# A nanobody against a helical face of a DUF302 protein

An arginine projects from a helix of the DUF302 domain-containing protein of Sinorhizobium. Around it lies a mixed surface, with a glutamate toward one end of the helix, a histidine and a second arginine toward the other, and an alanine and leucines alongside. This is the site that the nanobody described here is modelled to cover. All structures and binding effects that follow come from computation, and none is a laboratory measurement.

Target sequence: MVPSDLENGIASHLSFEQTLARLLHGITRRHLKIFATIDFAADAGSVGMDLRPTAIIIFGNPTIGTHLLQDVQTSALDLPLKVLVYQDSRGEIWITHIDPVTIAERHGLGPEARQAAALMRQLLIELAAEAASR

Starting nanobody: QVQLQESGGGLVQAGGSLRLSCAASGTSFTIVLMGWYRQAPGKEREFVATIIGDVLTLYADSVKGRFTISRDNAKNTVYLQMNSLKPEDTAVYYCAVFEIDDDDPSKDFLYWGQGTQVTVSS

Predicted complex (target, then binder):
């Protein structure tokens, strides 16, 4: 069963590595923290398996994240924010993410946190559009 | 105007090693990616390795475990350590630098070096 909260992936007109570079730049110029990056294709290679290019950037603002966790601590299962970049079987590069408003609903976050989730949704849309634009 | 100076290519026997370097000068904006691509005779240019910011390195499957990319931020220089070279690695290797406009992040600039020949004899 595929979760229904993965919507609105956007195709990138740039290479996998250029798309990642633009996302990292967009995040850092907004003074957001990069918590981690995970290169799933490299991980697959380390165990002798093939995977098309697939990577996530895990990022956020610790102040905002702490406010959400103070509301409902189980939100940590879905935070910080993540953006996925991957190459599909036809060679197209995609950018996608889980909708933060869905995260807020799933954890039963209160009104202030739901407003923050709406702002996080807009941020992800802007980051993806900037990274895909050419 | 960005200028790229590549060095380190040459002729080497199979199983040998080479280290490429590429120094970037004249940068105006944030360099977000430095990397290496290669083009063998009669083939299209292909991705080899990149280092993105200080956080992510990517490699083509054909070079994983044999090549290592690194960067010296103080010198704006990227390196490619190539070990266990094979005749299939014979190509012109191009340095690439990707800048993003500080004032309009939807604009970017990709610069290429002139290329350095790597020839691996069997």
């Amino acid at each position: 069963m595929v979760p229904s909260d993965l919507e609105n992936g956007i195709a990138s007109h740039l290479s996998f590595e250029q798309t990642l570079a633009r996302l990292l730049h967009g995040i850092t110029r907004r003074h957001l923290k990069i918590f981690a990056t995970i290169d799933f294709a490299a991980d697959a290679g380390s165990v002798g398996m093939d995977l098309r290019p697939t990577a996530i950037i895990i990022f956020g603002n610790p102040t905002i994240g702490t406010h959400l966790l103070q509301d409902v601590q189980t939100s940590a299962l879905d935070l910080p924010l993540k953006v996925l970049v991957y190459q599909d079987s036809r060679g197209e590069i995609w950018i996608t993410h889980i909708d933060p408003v869905t995260i807020a609903e799933r954890h039963g976050l209160g009104p202030e946190a739901r407003q923050a989730a709406a702002l996080m949704r807009q941020l992800l849309i802007e980051l993806a559009a900037e990274a895909a634009s050419r | 105007q960005v200028q790229l100076q590549e060095s380190g290519g040459g002729l080497v026997q199979a199983g040998g090693s080479l280290r490429l370097s590429c120094a970037a000068s004249g940068t105006s904006f944030t360099i977000v990616l430095m990397g290496w691509y290669r083009q063998a005779p009669g083939k299209e240019r292909e991705f080899v390795a990149t280092i993105i910011g200080d956080v992510l390195t990517l490699y083509a499957d054909s070079v994983k475990g044999r090549f290592t990319i690194s960067r010296d931020n103080a010198k704006n220089t990227v390196y490619l350590q190539m070990n266990s070279l094979k005749p299939e690695d014979t190509a012109v290797y191009y340095c690439a630098v990707f800048e993003i406009d500080d004032d309009d992040p939807s604009k970017d600039f990709l610069y290429w070096g002139q290329g350095t020949q790597v020839t691996v004899s069997s």

Residues are numbered sequentially along each chain, not by an antibody scheme. In the starting model, the binder's CDR1 lies over target A21 and H25, its CDR2 runs from F16 to L24, and its CDR3 gathers around the central arginine, R22. Each candidate is built from the best design so far, called the reference, and is compared with it.

## The rim and the start of the helix

The first candidate combines T57P and L110W, and the predicted verdict on binding is much worsened. In the reference, binder T57 in CDR2 only grazes target D39, and L110 in CDR3 only grazes Q18. The candidate yields no reliable model of the complex, and such faint contacts do not explain why. Proline may distort the backbone, or tryptophan may be too large, but the two effects cannot be separated. Neither substitution is kept.

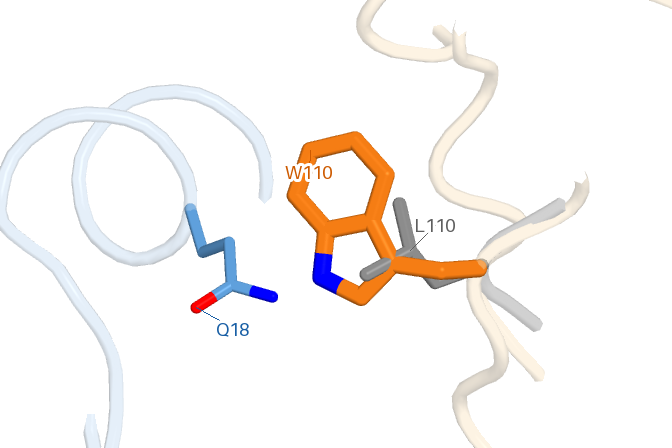
The binder's L110W beside target Q18, with the old side chain in gray, the new one in orange and target residues in blue. In every panel, a dashed line is a polar contact in that particular model; the text follows the consensus of the predictions, so the two can differ.

The binder is next changed by L58Q, and what follows for predicted binding is severe impairment. Binder L58 rests against target F16 and E17, whereas the glutamine variant cannot be placed on the target with confidence. Glutamine is of similar size but ends in an amide, so the likely loss is a nonpolar partner for the phenylalanine ring. Leucine stays.

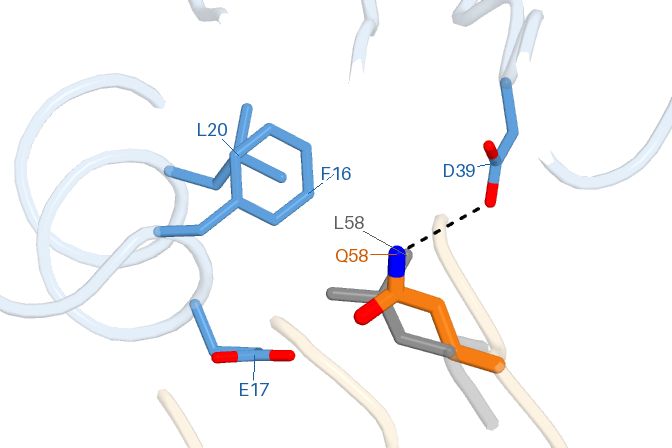
Binder substitution L58Q, with target F16, E17, L20 and D39.

## Along the helix from E17 to R29

The I100S form of the binder is predicted to grip the target far less tightly. The CDR3 isoleucine lies against target R22 and H25, and with serine no dependable binding arrangement emerges. Although both target residues are polar, the arginine's carbon chain and the histidine's ring offer surfaces for packing. Serine is probably too short and too polar to cover them, and it is discarded.

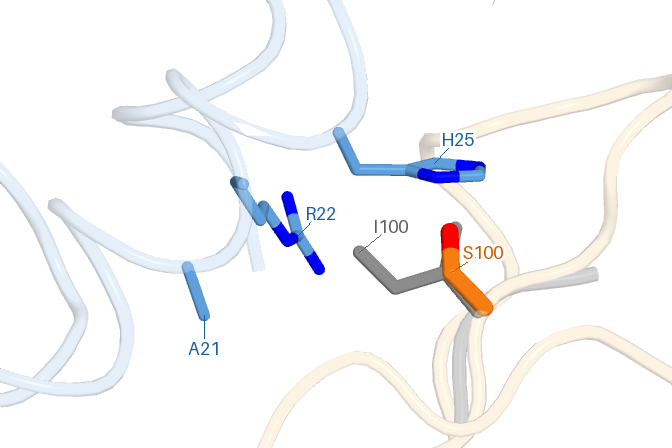
Binder substitution I100S, with target A21, R22 and H25.

For D108I, the computed verdict is a steep decline. Binder D108 forms a salt bridge with target R22, a pairing that isoleucine cannot make, and the candidate has no trustworthy docked position. This suggests that the arginine's charged tip needs an opposing charge in addition to the packing along its stem. The aspartate remains.

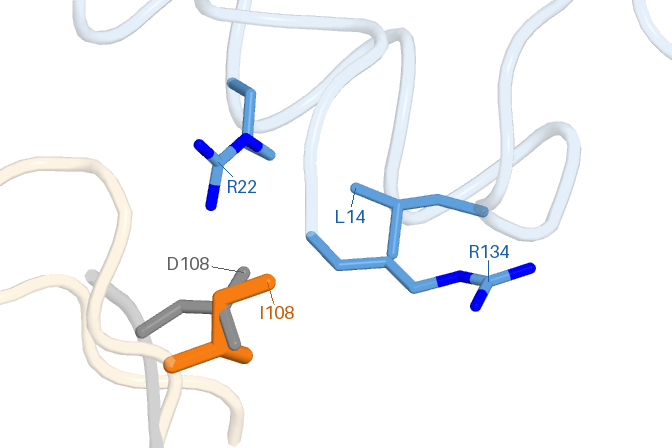
Binder substitution D108I, with target L14, R22 and R134.

Changing the binder by L33Q brings a plain impairment of predicted binding. Binder L33 in CDR1 touches target E17 and A21, while glutamine keeps only E17. Nearby, binder Y37 loses its hydrogen bond to E17 and L58 loses contact with the same residue, although D108 sits more closely against R22. The leucine appears both to cover the alanine's methyl group and to hold the surroundings of E17 in order. It is retained.

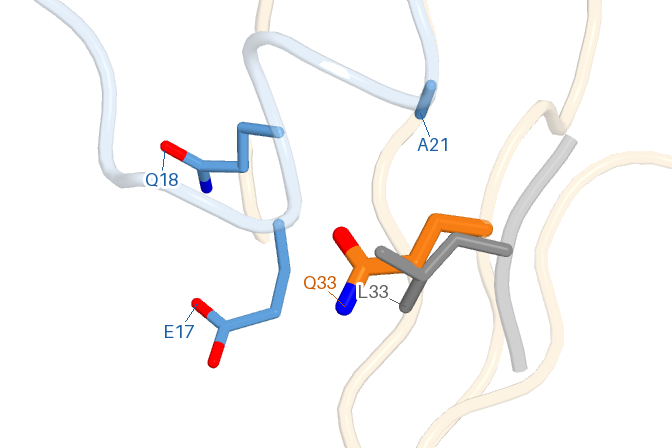
Binder substitution L33Q, with target E17, Q18 and A21.

The P105D form is predicted to hold the target more tightly. Binder P105 in CDR3 makes a backbone hydrogen bond to target R22 and leans on R29. Aspartate preserves that hydrogen bond and forms a salt bridge with R29. It also comes up against target E130, an unfavorable meeting of like charges, but the new ion pair seems to outweigh the repulsion. This candidate becomes the reference.

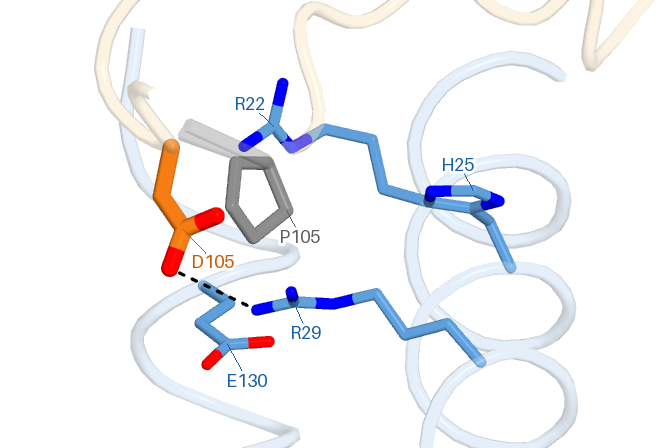
Binder substitution P105D, with target R22, H25, R29 and E130.

## CDR2 and the patch around L24

With V55I, the predicted verdict is steady. Binder V55 contacts target L24, and the extra carbon of isoleucine extends the contact to I34 on a neighboring strand. The added surface is chemically well matched but apparently too small to matter alone. The reference keeps its valine.

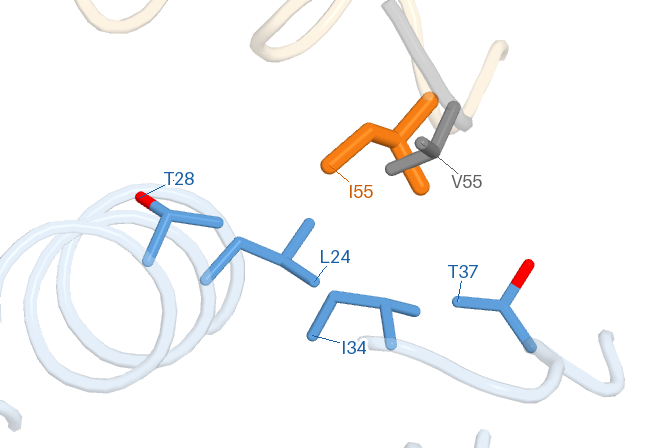
Binder substitution V55I, with target L24, T28, I34 and T37.

The binder is changed by I52R, and a large impairment of binding is predicted. Binder I52 sits against target E17, A21 and L24, and the arginine variant finds no convincing placement. An arginine might in principle pair with E17, but here it would probably have to force a long, charged side chain into a snug and largely nonpolar space. Isoleucine stays.

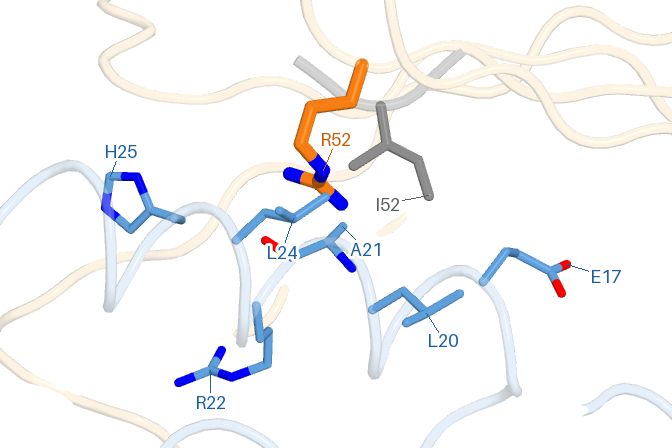
Binder substitution I52R laid onto the earlier design's pose, with target E17, L20, A21, R22, L24 and H25.

## The surroundings of R22 and H25

The D108K form is expected to bind far more weakly. Lysine puts a positive charge where binder D108 pairs with target R22, and the modelled complex becomes unreliable. Repulsion may contribute, but uncharged isoleucine also fares badly here, so the simplest common explanation is loss of the salt bridge. D108 is again retained.

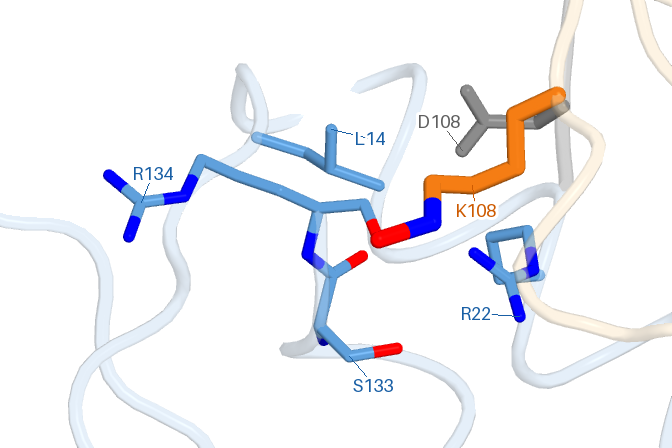
Binder substitution D108K, with target L14, R22, S133 and R134.

For V32Y together with I100T, the predicted verdict is much worsened. In the reference, binder V32 touches target A21 and H25, and I100 touches R22 and H25, so both substitutions border the histidine. No credible complex results. Tyrosine may crowd the helix, and threonine may cover too little, as serine seems to at that position. The loss cannot be assigned to either, and both are dropped.

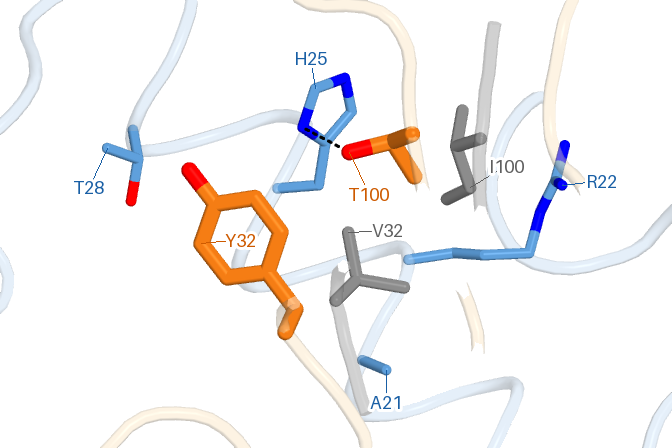
Binder substitutions V32Y and I100T, with target A21, R22, H25 and T28.

Changing the binder by V32S alone plainly impairs predicted binding. Where valine fits against target A21 and H25, serine only brushes them. Binder T30 also loses contact with H25 and L56 with L24, while F98 gains contact with A21. A compact nonpolar side chain at position 32 seems to help seat the neighboring loops on the helix, and valine is kept.

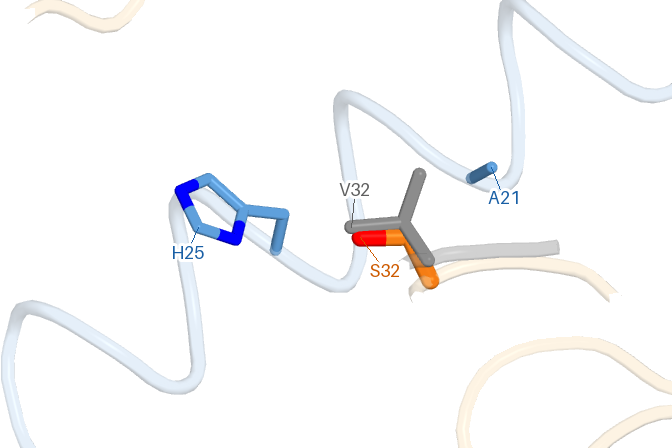
Binder substitution V32S, with target A21 and H25.

The form carrying T50D and D102L is predicted to grip much less tightly. Binder T50 lies just within reach of target E17, and binder D102 accepts a hydrogen bond from H25. The candidate cannot be docked with any assurance. One substitution brings a negative charge near a glutamate and the other removes a hydrogen-bond partner, so either or both could be responsible. Neither is carried forward.

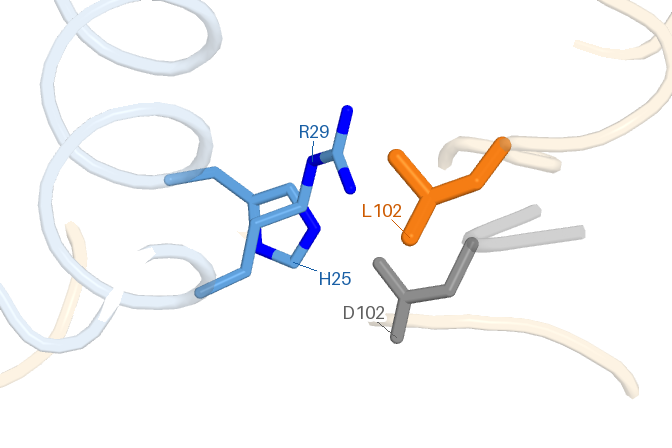
Binder substitution D102L, with target H25 and R29.

## The helix face from Q18 to H25

For F98R, the computed verdict is a sharp fall in binding. The ring of binder F98 in CDR3 lies against target Q18 and R22, and the arginine variant has no well-defined position on the target. It gives up a broad, flat surface and brings a positive charge next to R22, both plausible costs. The reference is unchanged.

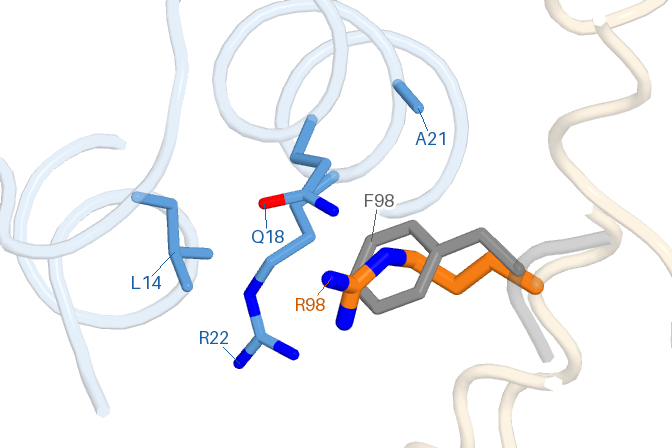
Binder substitution F98R, with target L14, Q18, A21 and R22.

The binder is changed by I52A and F98H, and the predicted consequence is severe impairment. Alanine shortens the side chain that meets target E17, A21 and L24, while histidine offers Q18 and R22 a smaller, more polar ring. The model gives no believable complex. Both substitutions probably reduce packing, but their shares are unknown, and both are set aside.

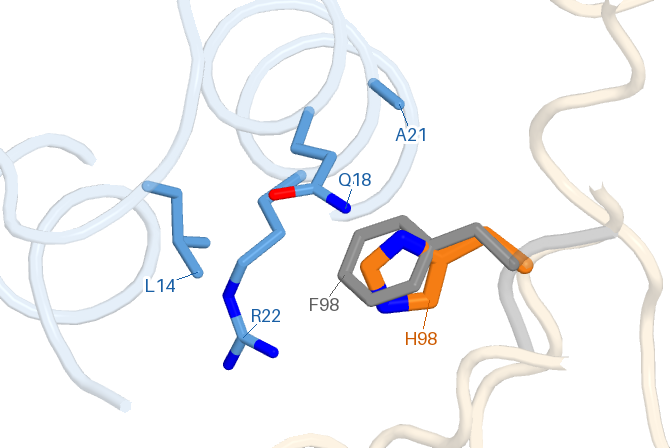
Binder substitution F98H laid onto the earlier design's pose, with target L14, Q18, A21 and R22.

The F98Y form is predicted to bind the target more tightly. Tyrosine lies against target Q18 and R22 just as phenylalanine does, so the contacts do not account for the gain. It may help that tyrosine preserves the six-membered ring, unlike arginine or histidine, while adding a hydroxyl suited to polar neighbors. This candidate, which also carries P105D, becomes the reference.

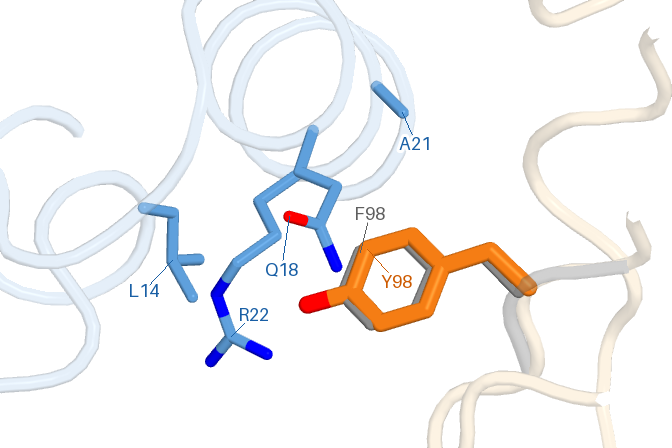
Binder substitution F98Y, with target L14, Q18, A21 and R22.

For G53L together with V55I, the predicted verdict is improved. Binder G53 has no consistent contact with the target, whereas leucine settles against L24 and H25. I55 again touches both L24 and I34, and binder I52 loses its contact with E17. Since V55I alone makes little difference in the earlier reference, the new leucine is the likelier source of the gain, although it is never tested alone and the two may cooperate. Both are carried forward.

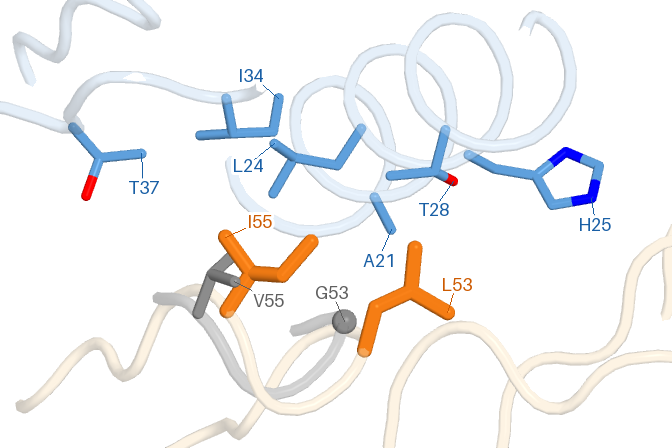
Binder substitutions V55I and G53L, with target A21, L24, H25, T28, I34 and T37.

## The assembled interface

The best design carries G53L, V55I, F98Y and P105D. It is predicted to bind far better than the starting nanobody, and its interface is modelled with confidence. In this model, binder Y98 also forms a hydrogen bond with target R22, a contact not seen when the tyrosine is first introduced.

Final nanobody: QVQLQESGGGLVQAGGSLRLSCAASGTSFTIVLMGWYRQAPGKEREFVATIILDILTLYADSVKGRFTISRDNAKNTVYLQMNSLKPEDTAVYYCAVYEIDDDDDSKDFLYWGQGTQVTVSS

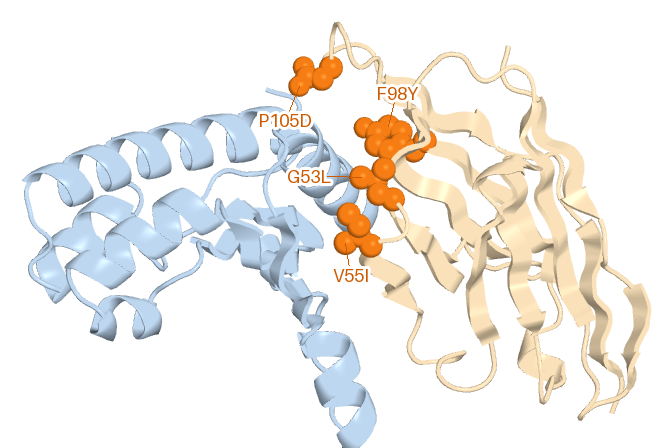
The final complex, with the target in pale blue, the binder in pale orange and the side chains that differ from the start as orange spheres.

## What the target asks of a binder

The predictions favor surrounding target R22 with complementary groups: an aspartate at binder position 108 for its charge, and isoleucine at 100 and an aromatic ring at 98 for packing, with tyrosine the best of those tried. An aspartate at 105 is favored as a partner for target R29, despite the nearby E130. Binder D102 and Y37 supply hydrogen bonds to target H25 and E17, though neither is tested by itself.

Along the rest of the helix, the predictions favor aliphatic side chains. Binder V32 and L33 cover target A21, L58 meets F16, and I52, L53, I55 and L56 enclose L24. Filling the space beside L24 and H25 appears more useful than reaching I34 alone.

The models disfavor the polar replacements tried at binder positions 32, 33, 58 and 100, positive charges at 52, 98 and 108, and loss of the acid opposite R22. Overall, they favor close nonpolar coverage of the helix, with acidic groups placed to meet its two arginines.